# Reading an Antibody Interface Against a Bacterial Lysozyme

W73 was the most distinctive residue of the target site: a tryptophan, large, flat and mostly nonpolar, on a loop of a lysozyme from Alphaproteobacteria. Lysozymes are enzymes that cut the bacterial cell wall. R72, positively charged, came just before W73 at the end of a helix, and F75, a second aromatic residue, followed on the same loop. G77 and A78 lay further along that loop. Helical residues, among them G47, A48, Q50, A51, T53 and R56, made up much of the remaining surface. The site therefore mixed aromatic rings, small residues and positive charge.

The binder was an antibody Fv, a heavy and a light variable domain. The prefixes H: and L: mark its residues; target residues have no prefix. Numbering is sequential along each chain. Structures and outcomes alike were computed by a prediction model, and no binding was measured.

Target: MSESACEDLLVADLPRYEQAVCRLISVPLSDPCFDALVSFTFNLGEGALQASTLRRLINAGRLDDCGSQFDRWVFAGARKLPGLVARRAAERAMWEMGLP

Starting design: VH: EVQLVESGGGLVQPGGSLRLSCAASGFTFSDYSMTWVRQAPGKGLEWVSVIDKDGSTNYADSVKGRFTISRHNSKNTLFLQMNSLRAEDTAVYYCARLFPMYSMDVWGQGTTVTVSS VL: DIQMTQSPSSLSASVGDRVTITCRASQSVDYIVNWYQQKPGKAPKLLIFAADELFTGAPSRFSGSGSGTDFTLTISSLQPEDFATYYCQQTYELPPLTFGQGTKLEIK

Here is the predicted structure of the unmutated complex.
């Protein structure tokens, strides 16, 4: 288990989206990787993380293969938004910074 | 358990009005965009209207100006006000919760609207 | 308005068969296509979103593929409970959110 905020005693006190990441991710994460997922989950909702190929790759231990999965999540409703493109790119960069 | 339950369907004459309700439970209603979809007897699915989290709305051309979607977040309720009803509005009306990219991840059981003289 | 055309309109297949249903958009919708299953007398259920993302709780025998204008829903090994009508939907352009006309799958 990582040094992340996923410690058992603190899960009930975590902000809603940090708790969702702790519940949905079954592998240890570095702090930057955890923060990238919290940002993703805050913006898109826990259902998006739960259903994503991103989550499946992470839980399979394939952390190096996840970067491009962030890039797919750039739509708000029916529109591709430049702000979401930029946000996903920043989250991807943070994810990649947290890789060993 | 996430649930949506429609009500308010019934028989109404052409030109009449009807108001549909969709009661939501098991999730934070104000965090989600919501939509209405209808299905005429023996026909496919037809999108009717959407209301986003911020209250902005969109309508299918076939109902624009006659139908009004609204929500009351403190009551966890979605509404569809239907005015100037026509025979072609006869359908089962479903409410649905919108997941990212406007996929419809939770549906109600539907309520039936019949418009006939 | 973007039209979504499904093919075939109906088909029959045997348990264990691989089944493929296609959906063609009248113009590019990127990968913003969802697939739904509807059994008689029931509300639709989401199976696939974003062309190829399997929704939570959908059986792994379902998969989606495609981008641009051509999309495919595949059932790798048909089961008796897969008797249903399947709908594709584009959500790239609003209004309207457009459904295909449906494909009725009958089990032999």
């Amino acid at each position: 288990m990582s040094e992340s905020a996923c410690e058992d005693l603190l899960v009930a006190d975590l902000p809603r989206y940090e708790q969702a990441v702790c519940r949905l991710i079954s592998v240890p994460l570095s702090d930057p990787c955890f923060d990238a997922l919290v940002s993703f989950t805050f913006n898109l909702g826990e259902g998006a993380l739960q259903a994503s190929t991103l989550r499946r790759l992470i839980n399979a231990g394939r952390l190096d293969d996840c970067g491009s999965q962030f890039d797919r999540w750039v739509f708000a409703g029916a529109r591709k938004l430049p702000g979401l493109v930029a946000r996903r790119a920043a989250e991807r960069a943070m994810w990649e910074m947290g890789l060993p | 358990e996430v649930q949506l339950v429609e009500s308010g369907g019934g028989l109404v004459q052409p030109g009449g009005s009807l108001r549909l309700s969709c009661a939501a439970s098991g999730f934070t209603f104000s965090d989600y965009s919501m939509t209405w979809v209808r299905q005429a007897p023996g026909k496919g699915l037809e999108w009717v209207s959407v209301i986003d989290k911020d209250g902005s709305t969109n309508y299918a051309d076939s109902v624009k100006g006659r139908f009004t979607i609204s929500r009351h977040n403190s009551k966890n309720t979605l509404f569809l006000q239907m005015n100037s009803l026509r025979a072609e509005d006869t359908a089962v009306y479903y409410c649905a919760r919108l997941f990212p990219m406007y996929s419809m991840d939770v549906w109600g059981q539907g309520t039936t609207v019949t418009v006939s003289s | 308005d973007i039209q979504m055309t499904q093919s075939p309109s109906s088909l029959s297949a045997s348990v264990g068969d691989r089944v493929t249903i296609t959906c063609r958009a009248s113009q590019s919708v990127d990968y913003i296509v969802n697939w739904y299953q509807q059994k008689p007398g029931k509300a639709p259920k989401l199976l696939i979103f974003a062309a190829d993302e399997l929704f939570t709780g959908a059986p792994s025998r379902f998969s989606g593929s495609g981008s641009g204008t051509d999309f495919t829903l595949t059932i790798s090994s048909l089961q008796p409970e897969d008797f249903a009508t399947y709908y594709c939907q584009q959500t790239y352009e609003l209004p309207p959110l457009t459904f295909g006309q449906g494909t009725k799958l009958e089990i032999k």

In each round, substitutions were made on the incumbent, the best design so far. The starting design was the first incumbent. The model had not settled on a reliable placement for it against the target, so its contacts could not be read.

## Round 1: L:Y31D/L:Y92V

Two light-chain tyrosines were replaced together. L:Y31, in CDR-L1, became aspartate, which is smaller and negatively charged. L:Y92, in CDR-L3, became valine, which is nonpolar and has no ring. What either tyrosine touched was unknown at this stage.

Variant L:Y31D/L:Y92V: predicted target affinity versus the incumbent, lower. The starting design stayed the incumbent.

The variant had no reliable placement either, so no contact explained the drop. Two aromatic side chains had gone at once, and the round could not say which mattered.

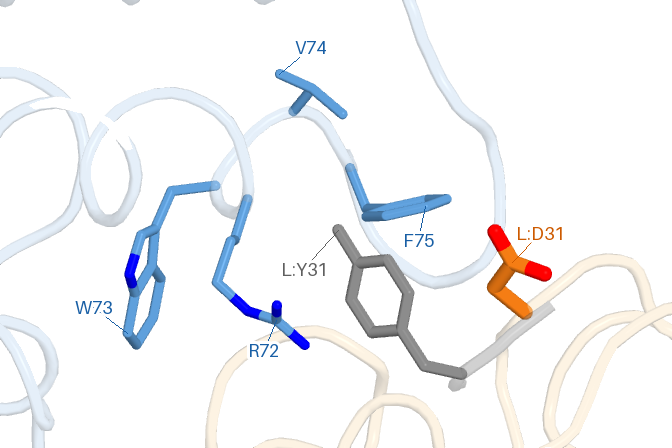
Close-up of L:Y31D, with the old side chain in gray, the new one in orange and target residues R72, W73, V74 and F75 in blue. Each close-up shows one of several predicted models, with close polar atoms joined by dashes; the text counts only contacts that most of the models share.

## Round 2: H:F99P

H:F99 sat in CDR-H3, the heavy-chain loop that is often central to antibody recognition. The substitution exchanged a large aromatic side chain for proline, which is compact and stiffens the backbone. The contacts of H:F99 were still unknown.

If the binder was given H:F99P, it would likely bind the target no differently, according to the prediction. The incumbent did not change.

The new design also lacked a trustworthy placement. A neutral result under those conditions said little about the position, because neither residue could be shown to meet the target.

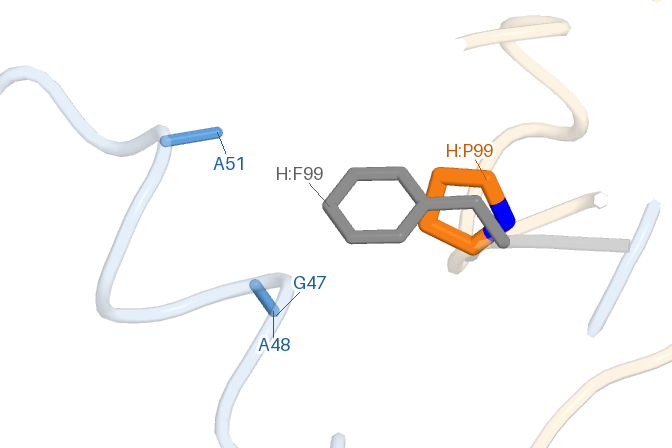
Close-up of H:F99P, showing target residues G47, A48 and A51.

## Round 3: H:T28P/L:D52Q

One substitution fell on each chain. H:T28, in CDR-H1, became proline. L:D52, in CDR-L2, became glutamine, which removed a negative charge but kept a polar side chain. The old contacts were again unreadable.

The predicted binding outcome for H:T28P/L:D52Q, with the incumbent as the point of comparison, was a large gain. This double variant became the new incumbent.

The model now placed the binder with confidence. L:Q52 packed against R72, while H:P28 had no lasting contact with the target. That made L:Q52 the more visible contributor, but the two changes had arrived together and the credit could not be divided. The result was also a caution: an aspartate might have seemed the natural partner for an arginine.

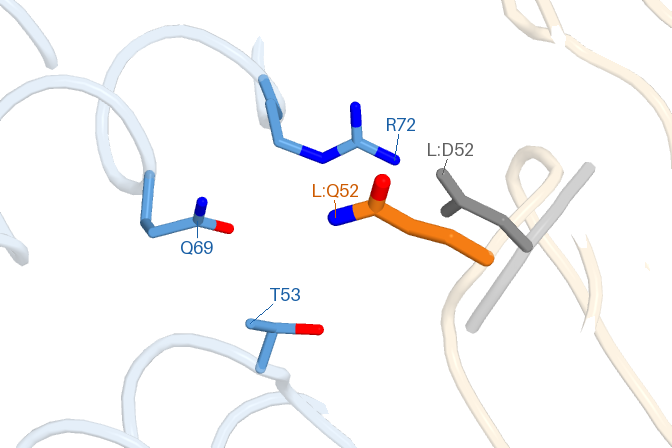
Close-up of L:D52Q, showing target residues T53, Q69 and R72.

## Round 4: L:L54F

L:L54, in CDR-L2, made only slight contact with A51 and R56. Phenylalanine kept the position nonpolar but added bulk and an aromatic ring.

Variant L:L54F: predicted target affinity versus the incumbent, lower. The incumbent was kept.

The modelled L:F54 gained a hydrogen bond between its backbone and that of A51, yet this did not bring a better prediction. The larger side chain may have fitted poorly beside the helix, though the contacts alone did not prove it.

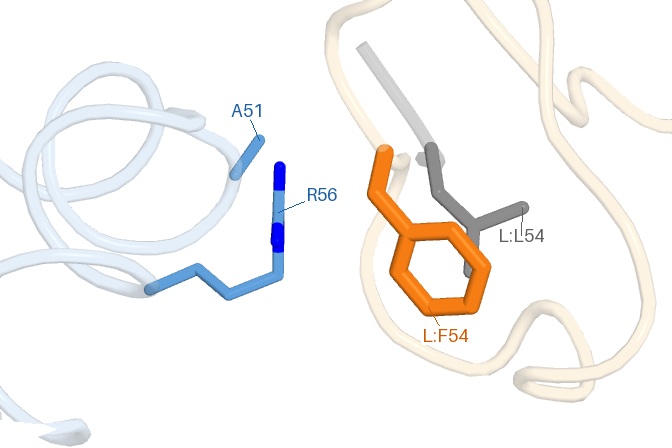
Close-up of L:L54F, showing target residues A51 and R56.

## Round 5: L:I32K

L:I32, in CDR-L1, packed against F75, one nonpolar side chain against another. Lysine replaced it with a long chain ending in a positive charge.

If the binder was given L:I32K, it would likely bind the target far worse, by the model's estimate. The incumbent stayed in place.

The confident placement disappeared, and the contact with F75 could no longer be read. The likely reason was polarity: a charged lysine is a poor substitute for isoleucine against an aromatic ring.

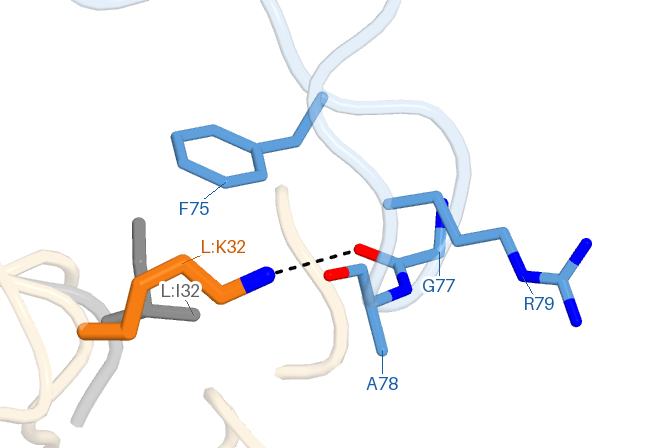
Close-up of L:I32K, showing target residues F75, G77, A78 and R79.

## Round 6: H:P100K/L:F49W

Both substitutions fell near W73. H:P100, in CDR-H3, packed against it. L:F49, a framework residue next to CDR-L2, packed against both A51 and W73. The first became a charged lysine; the second became tryptophan, aromatic like phenylalanine but larger.

The predicted binding outcome for H:P100K/L:F49W, with the incumbent as the point of comparison, was a heavy loss. Neither substitution was carried forward.

The model no longer gave a dependable placement. Charge at one position and extra bulk at the other were both plausible causes, and the pair did not separate them.

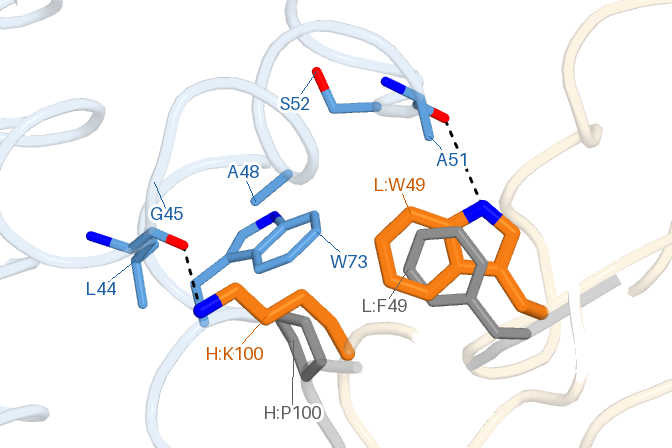
Close-up of H:P100K/L:F49W, showing target residues L44, G45, A48, A51, S52 and W73.

## Round 7: H:P100V

H:P100 was still the residue packed against W73. Here it became valine, also small and nonpolar but without proline's ring through the backbone.

Variant H:P100V: predicted target affinity versus the incumbent, higher. It became the new incumbent, with H:P28 and L:Q52 retained.

H:V100 packed against W73 just as proline had, so the contacts did not explain the improvement. Valine did preserve a nonpolar surface for the tryptophan, and a less rigid loop may have helped.

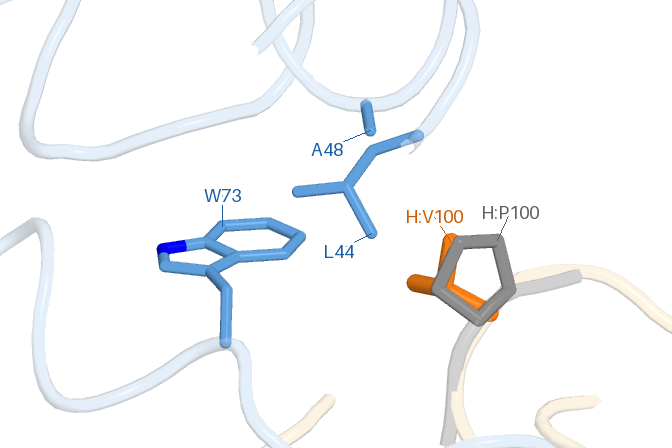
Close-up of H:P100V, showing target residues L44, A48 and W73.

## Round 8: L:L54F

This substitution returned, now on an incumbent carrying H:V100. In this background, the backbone of L:L54 made a hydrogen bond to R56.

If the binder was given L:L54F, it would likely bind the target worse, the model again predicted. The incumbent did not change.

L:F54 formed a backbone-to-backbone hydrogen bond with A51 and packed against R56. The added contact did not rescue the prediction. As before, excess bulk was a reasonable but unproven explanation, and the unfavorable forecast held in both backgrounds.

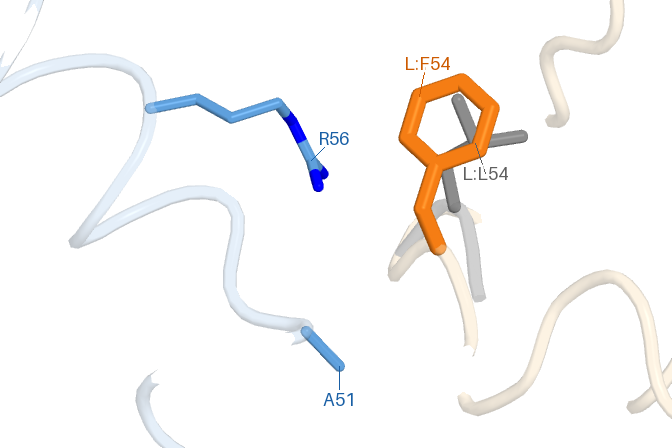
Close-up of L:L54F in the later background, showing target residues A51 and R56.

## Round 9: H:M101F

H:M101, in CDR-H3, packed against W73. Phenylalanine replaced a flexible nonpolar chain with an aromatic ring.

The predicted binding outcome for H:M101F, with the incumbent as the point of comparison, was a gain. The variant became the new incumbent, now carrying H:P28, H:V100, H:F101 and L:Q52.

H:F101 kept the contact with W73 and added one with F75. An aromatic side chain probably suited this pair of target rings better than methionine did.

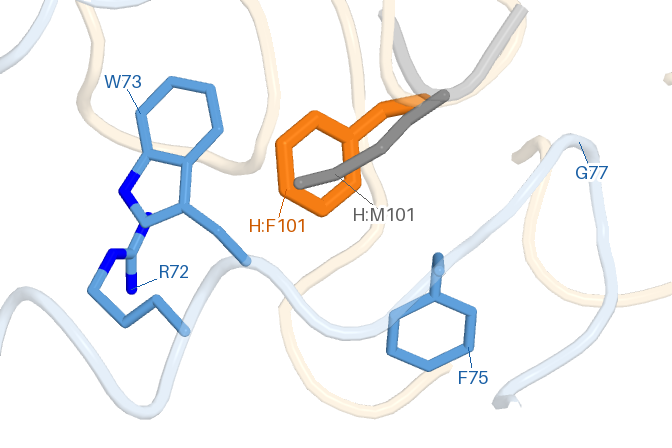
Close-up of H:M101F, showing target residues R72, W73, F75 and G77.

## Round 10: H:F101Y

H:F101 now packed against W73 and F75. Tyrosine is nearly the same shape, with one added hydroxyl group, so this was a narrow test of polarity.

Variant H:F101Y: predicted target affinity versus the incumbent, much lower. Phenylalanine stayed.

The modelled tyrosine kept both aromatic contacts and even gained a hydrogen bond to the backbone of R72. The contacts therefore did not account for the drop. One possibility was that placing a polar hydroxyl in this largely nonpolar setting cost more than the new bond returned.

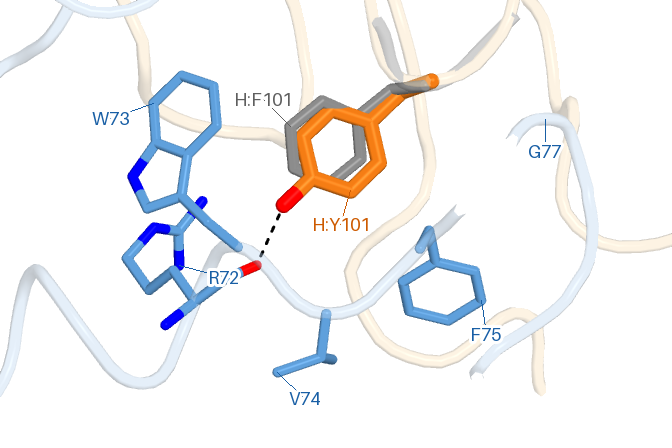
Close-up of H:F101Y, showing target residues R72, W73, V74, F75 and G77.

## Round 11: L:Q52D

L:Q52 made a hydrogen bond to T53 and packed against R72. Aspartate is shorter and negatively charged, and it restored the residue of the starting design at this position.

If the binder was given L:Q52D, it would likely bind the target far worse, on the model's prediction. Glutamine was retained.

L:D52 did form a salt bridge with R72. However, the hydrogen bond to T53 was gone, and neighboring L:E53 no longer packed against W73. The gain in charge pairing apparently did not repay those losses.

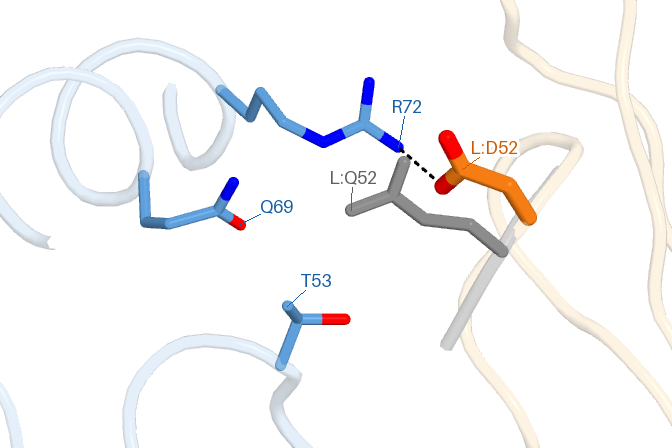
Close-up of L:Q52D, showing target residues T53, Q69 and R72.

## Round 12: H:Y102I/L:L54D

H:Y102, in CDR-H3, packed against G77 and A78. L:L54 made only light contact with A51 and R56. Isoleucine took the first position, removing a ring and a hydroxyl, and aspartate took the second, adding a negative charge.

The predicted binding outcome for H:Y102I/L:L54D, with the incumbent as the point of comparison, was a severe loss. The incumbent survived intact.

H:I102 still packed against G77 and A78. L:D54 kept only a faint contact with A51 and lost the one with R56, despite carrying the opposite charge to that arginine. This pointed tentatively toward L:L54D, but the paired design could not settle the matter.

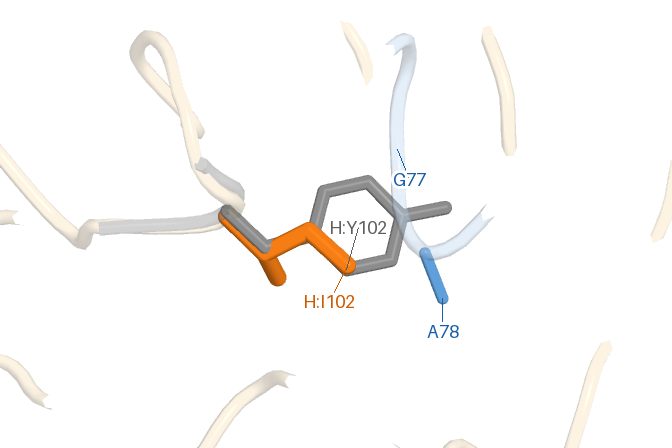
Close-up of H:Y102I, showing target residues G77 and A78.

## Round 13: H:Y102L

H:Y102 was changed alone this time, to leucine. The tyrosine packed against G77 and A78, and the replacement was nonpolar but not aromatic.

Variant H:Y102L: predicted target affinity versus the incumbent, similar. Tyrosine remained in the incumbent.

H:L102 packed against the same two residues. Small target residues such as these probably do not require a ring opposite them. Leucine is not isoleucine, however, so the previous round remained only partly resolved.

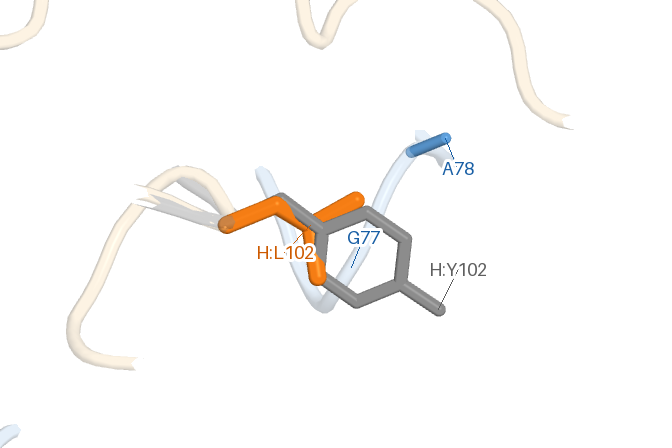
Close-up of H:Y102L, showing target residues G77 and A78.

## Round 14: L:T56I

L:T56, at the end of the CDR-L2 region, packed against Q50. Isoleucine removed its hydroxyl and enlarged its nonpolar surface.

If the binder was given L:T56I, it would likely bind the target worse, as the model saw it. Threonine was kept.

L:I56 still packed against Q50 and also reached A51. More contact did not mean a better prediction here. A greasier side chain may simply have been a weaker match for the polar glutamine.

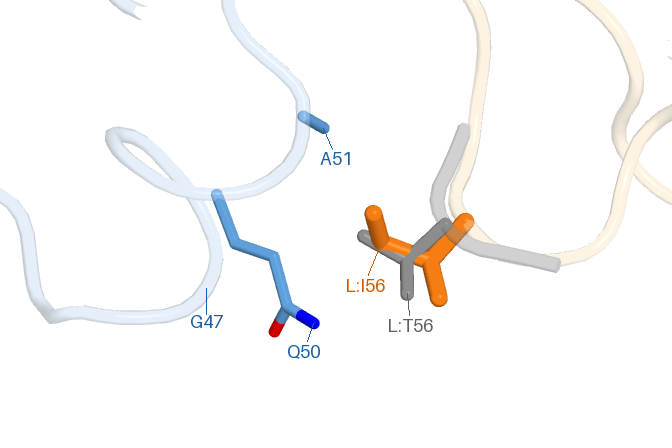
Close-up of L:T56I, showing target residues G47, Q50 and A51.

## Round 15: H:F99L/H:F101M

Two CDR-H3 phenylalanines were replaced together. H:F99 packed against G47 and A48, and H:F101 against W73 and F75. Leucine and methionine kept both positions nonpolar but removed both rings.

The predicted binding outcome for H:F99L/H:F101M, with the incumbent as the point of comparison, was a large loss. Both phenylalanines stayed.

H:L99 had no stable contact with the target, while H:M101 still packed against W73 and F75. The missing contact with G47 and A48 was the clearest change, although Round 9 had already favored phenylalanine over methionine at H:101. Both substitutions may have contributed.

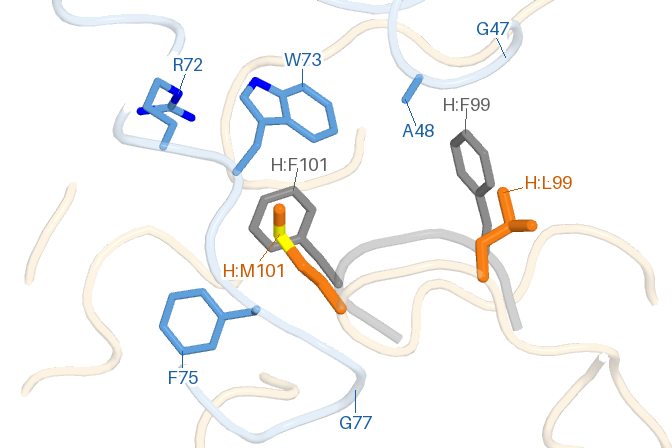
Close-up of H:F99L/H:F101M, showing target residues G47, A48, R72, W73, F75 and G77.

## The best design

The incumbent from Round 9 was never displaced. It differed from the starting design by H:T28P, H:P100V, H:M101F and L:D52Q, and its predicted affinity was far better.

Final design: VH: EVQLVESGGGLVQPGGSLRLSCAASGFPFSDYSMTWVRQAPGKGLEWVSVIDKDGSTNYADSVKGRFTISRHNSKNTLFLQMNSLRAEDTAVYYCARLFVFYSMDVWGQGTTVTVSS VL: DIQMTQSPSSLSASVGDRVTITCRASQSVDYIVNWYQQKPGKAPKLLIFAAQELFTGAPSRFSGSGSGTDFTLTISSLQPEDFATYYCQQTYELPPLTFGQGTKLEIK

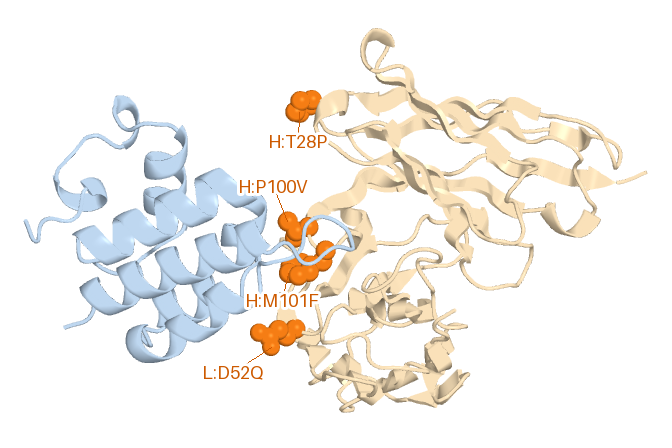
The whole final complex, with the target in pale blue, the binder in pale orange and the side chains that differ from the start as orange spheres.

## What this target wants from a binder

The predictions favored a nonpolar CDR-H3 over the aromatic loop. Phenylalanine at H:101, facing W73 and F75, was preferred to methionine and strongly preferred to tyrosine. Valine at H:100 was preferred to proline against W73; lysine there appeared only in a failed pair. H:F99 covered G47 and A48, and its ring seemed useful, though the evidence came from a paired change and an early round without a reliable placement. At H:102, beside G77 and A78, tyrosine and leucine were predicted to serve equally well.

On the light chain, L:I32 called for a nonpolar side chain against F75, and lysine was strongly disfavored. L:F49 packed against A51 and W73, but its replacement was never tested alone. L:Y31 contacted R72 and L:Y92 contacted F75 in the final model; their joint loss was unfavorable, with neither singled out.

Around R72 and T53, the predictions favored a polar, uncharged glutamine at L:52 over aspartate. The negative charge was better placed next door, where L:E53 formed a salt bridge with R72, hydrogen bonded to T53 and packed against W73. At L:54, leucine was preferred to phenylalanine, and aspartate was suspect but not isolated. At L:56, threonine suited Q50 better than isoleucine.

The pattern to avoid was charge or an added hydroxyl against the aromatic pair, and extra bulk at L:54. The broader lesson is that an added contact is not automatically an improvement: several substitutions gained a hydrogen bond, a salt bridge or more packing and were still predicted to bind worse. The role of H:P28, which had no steady contact when it was introduced, remains open.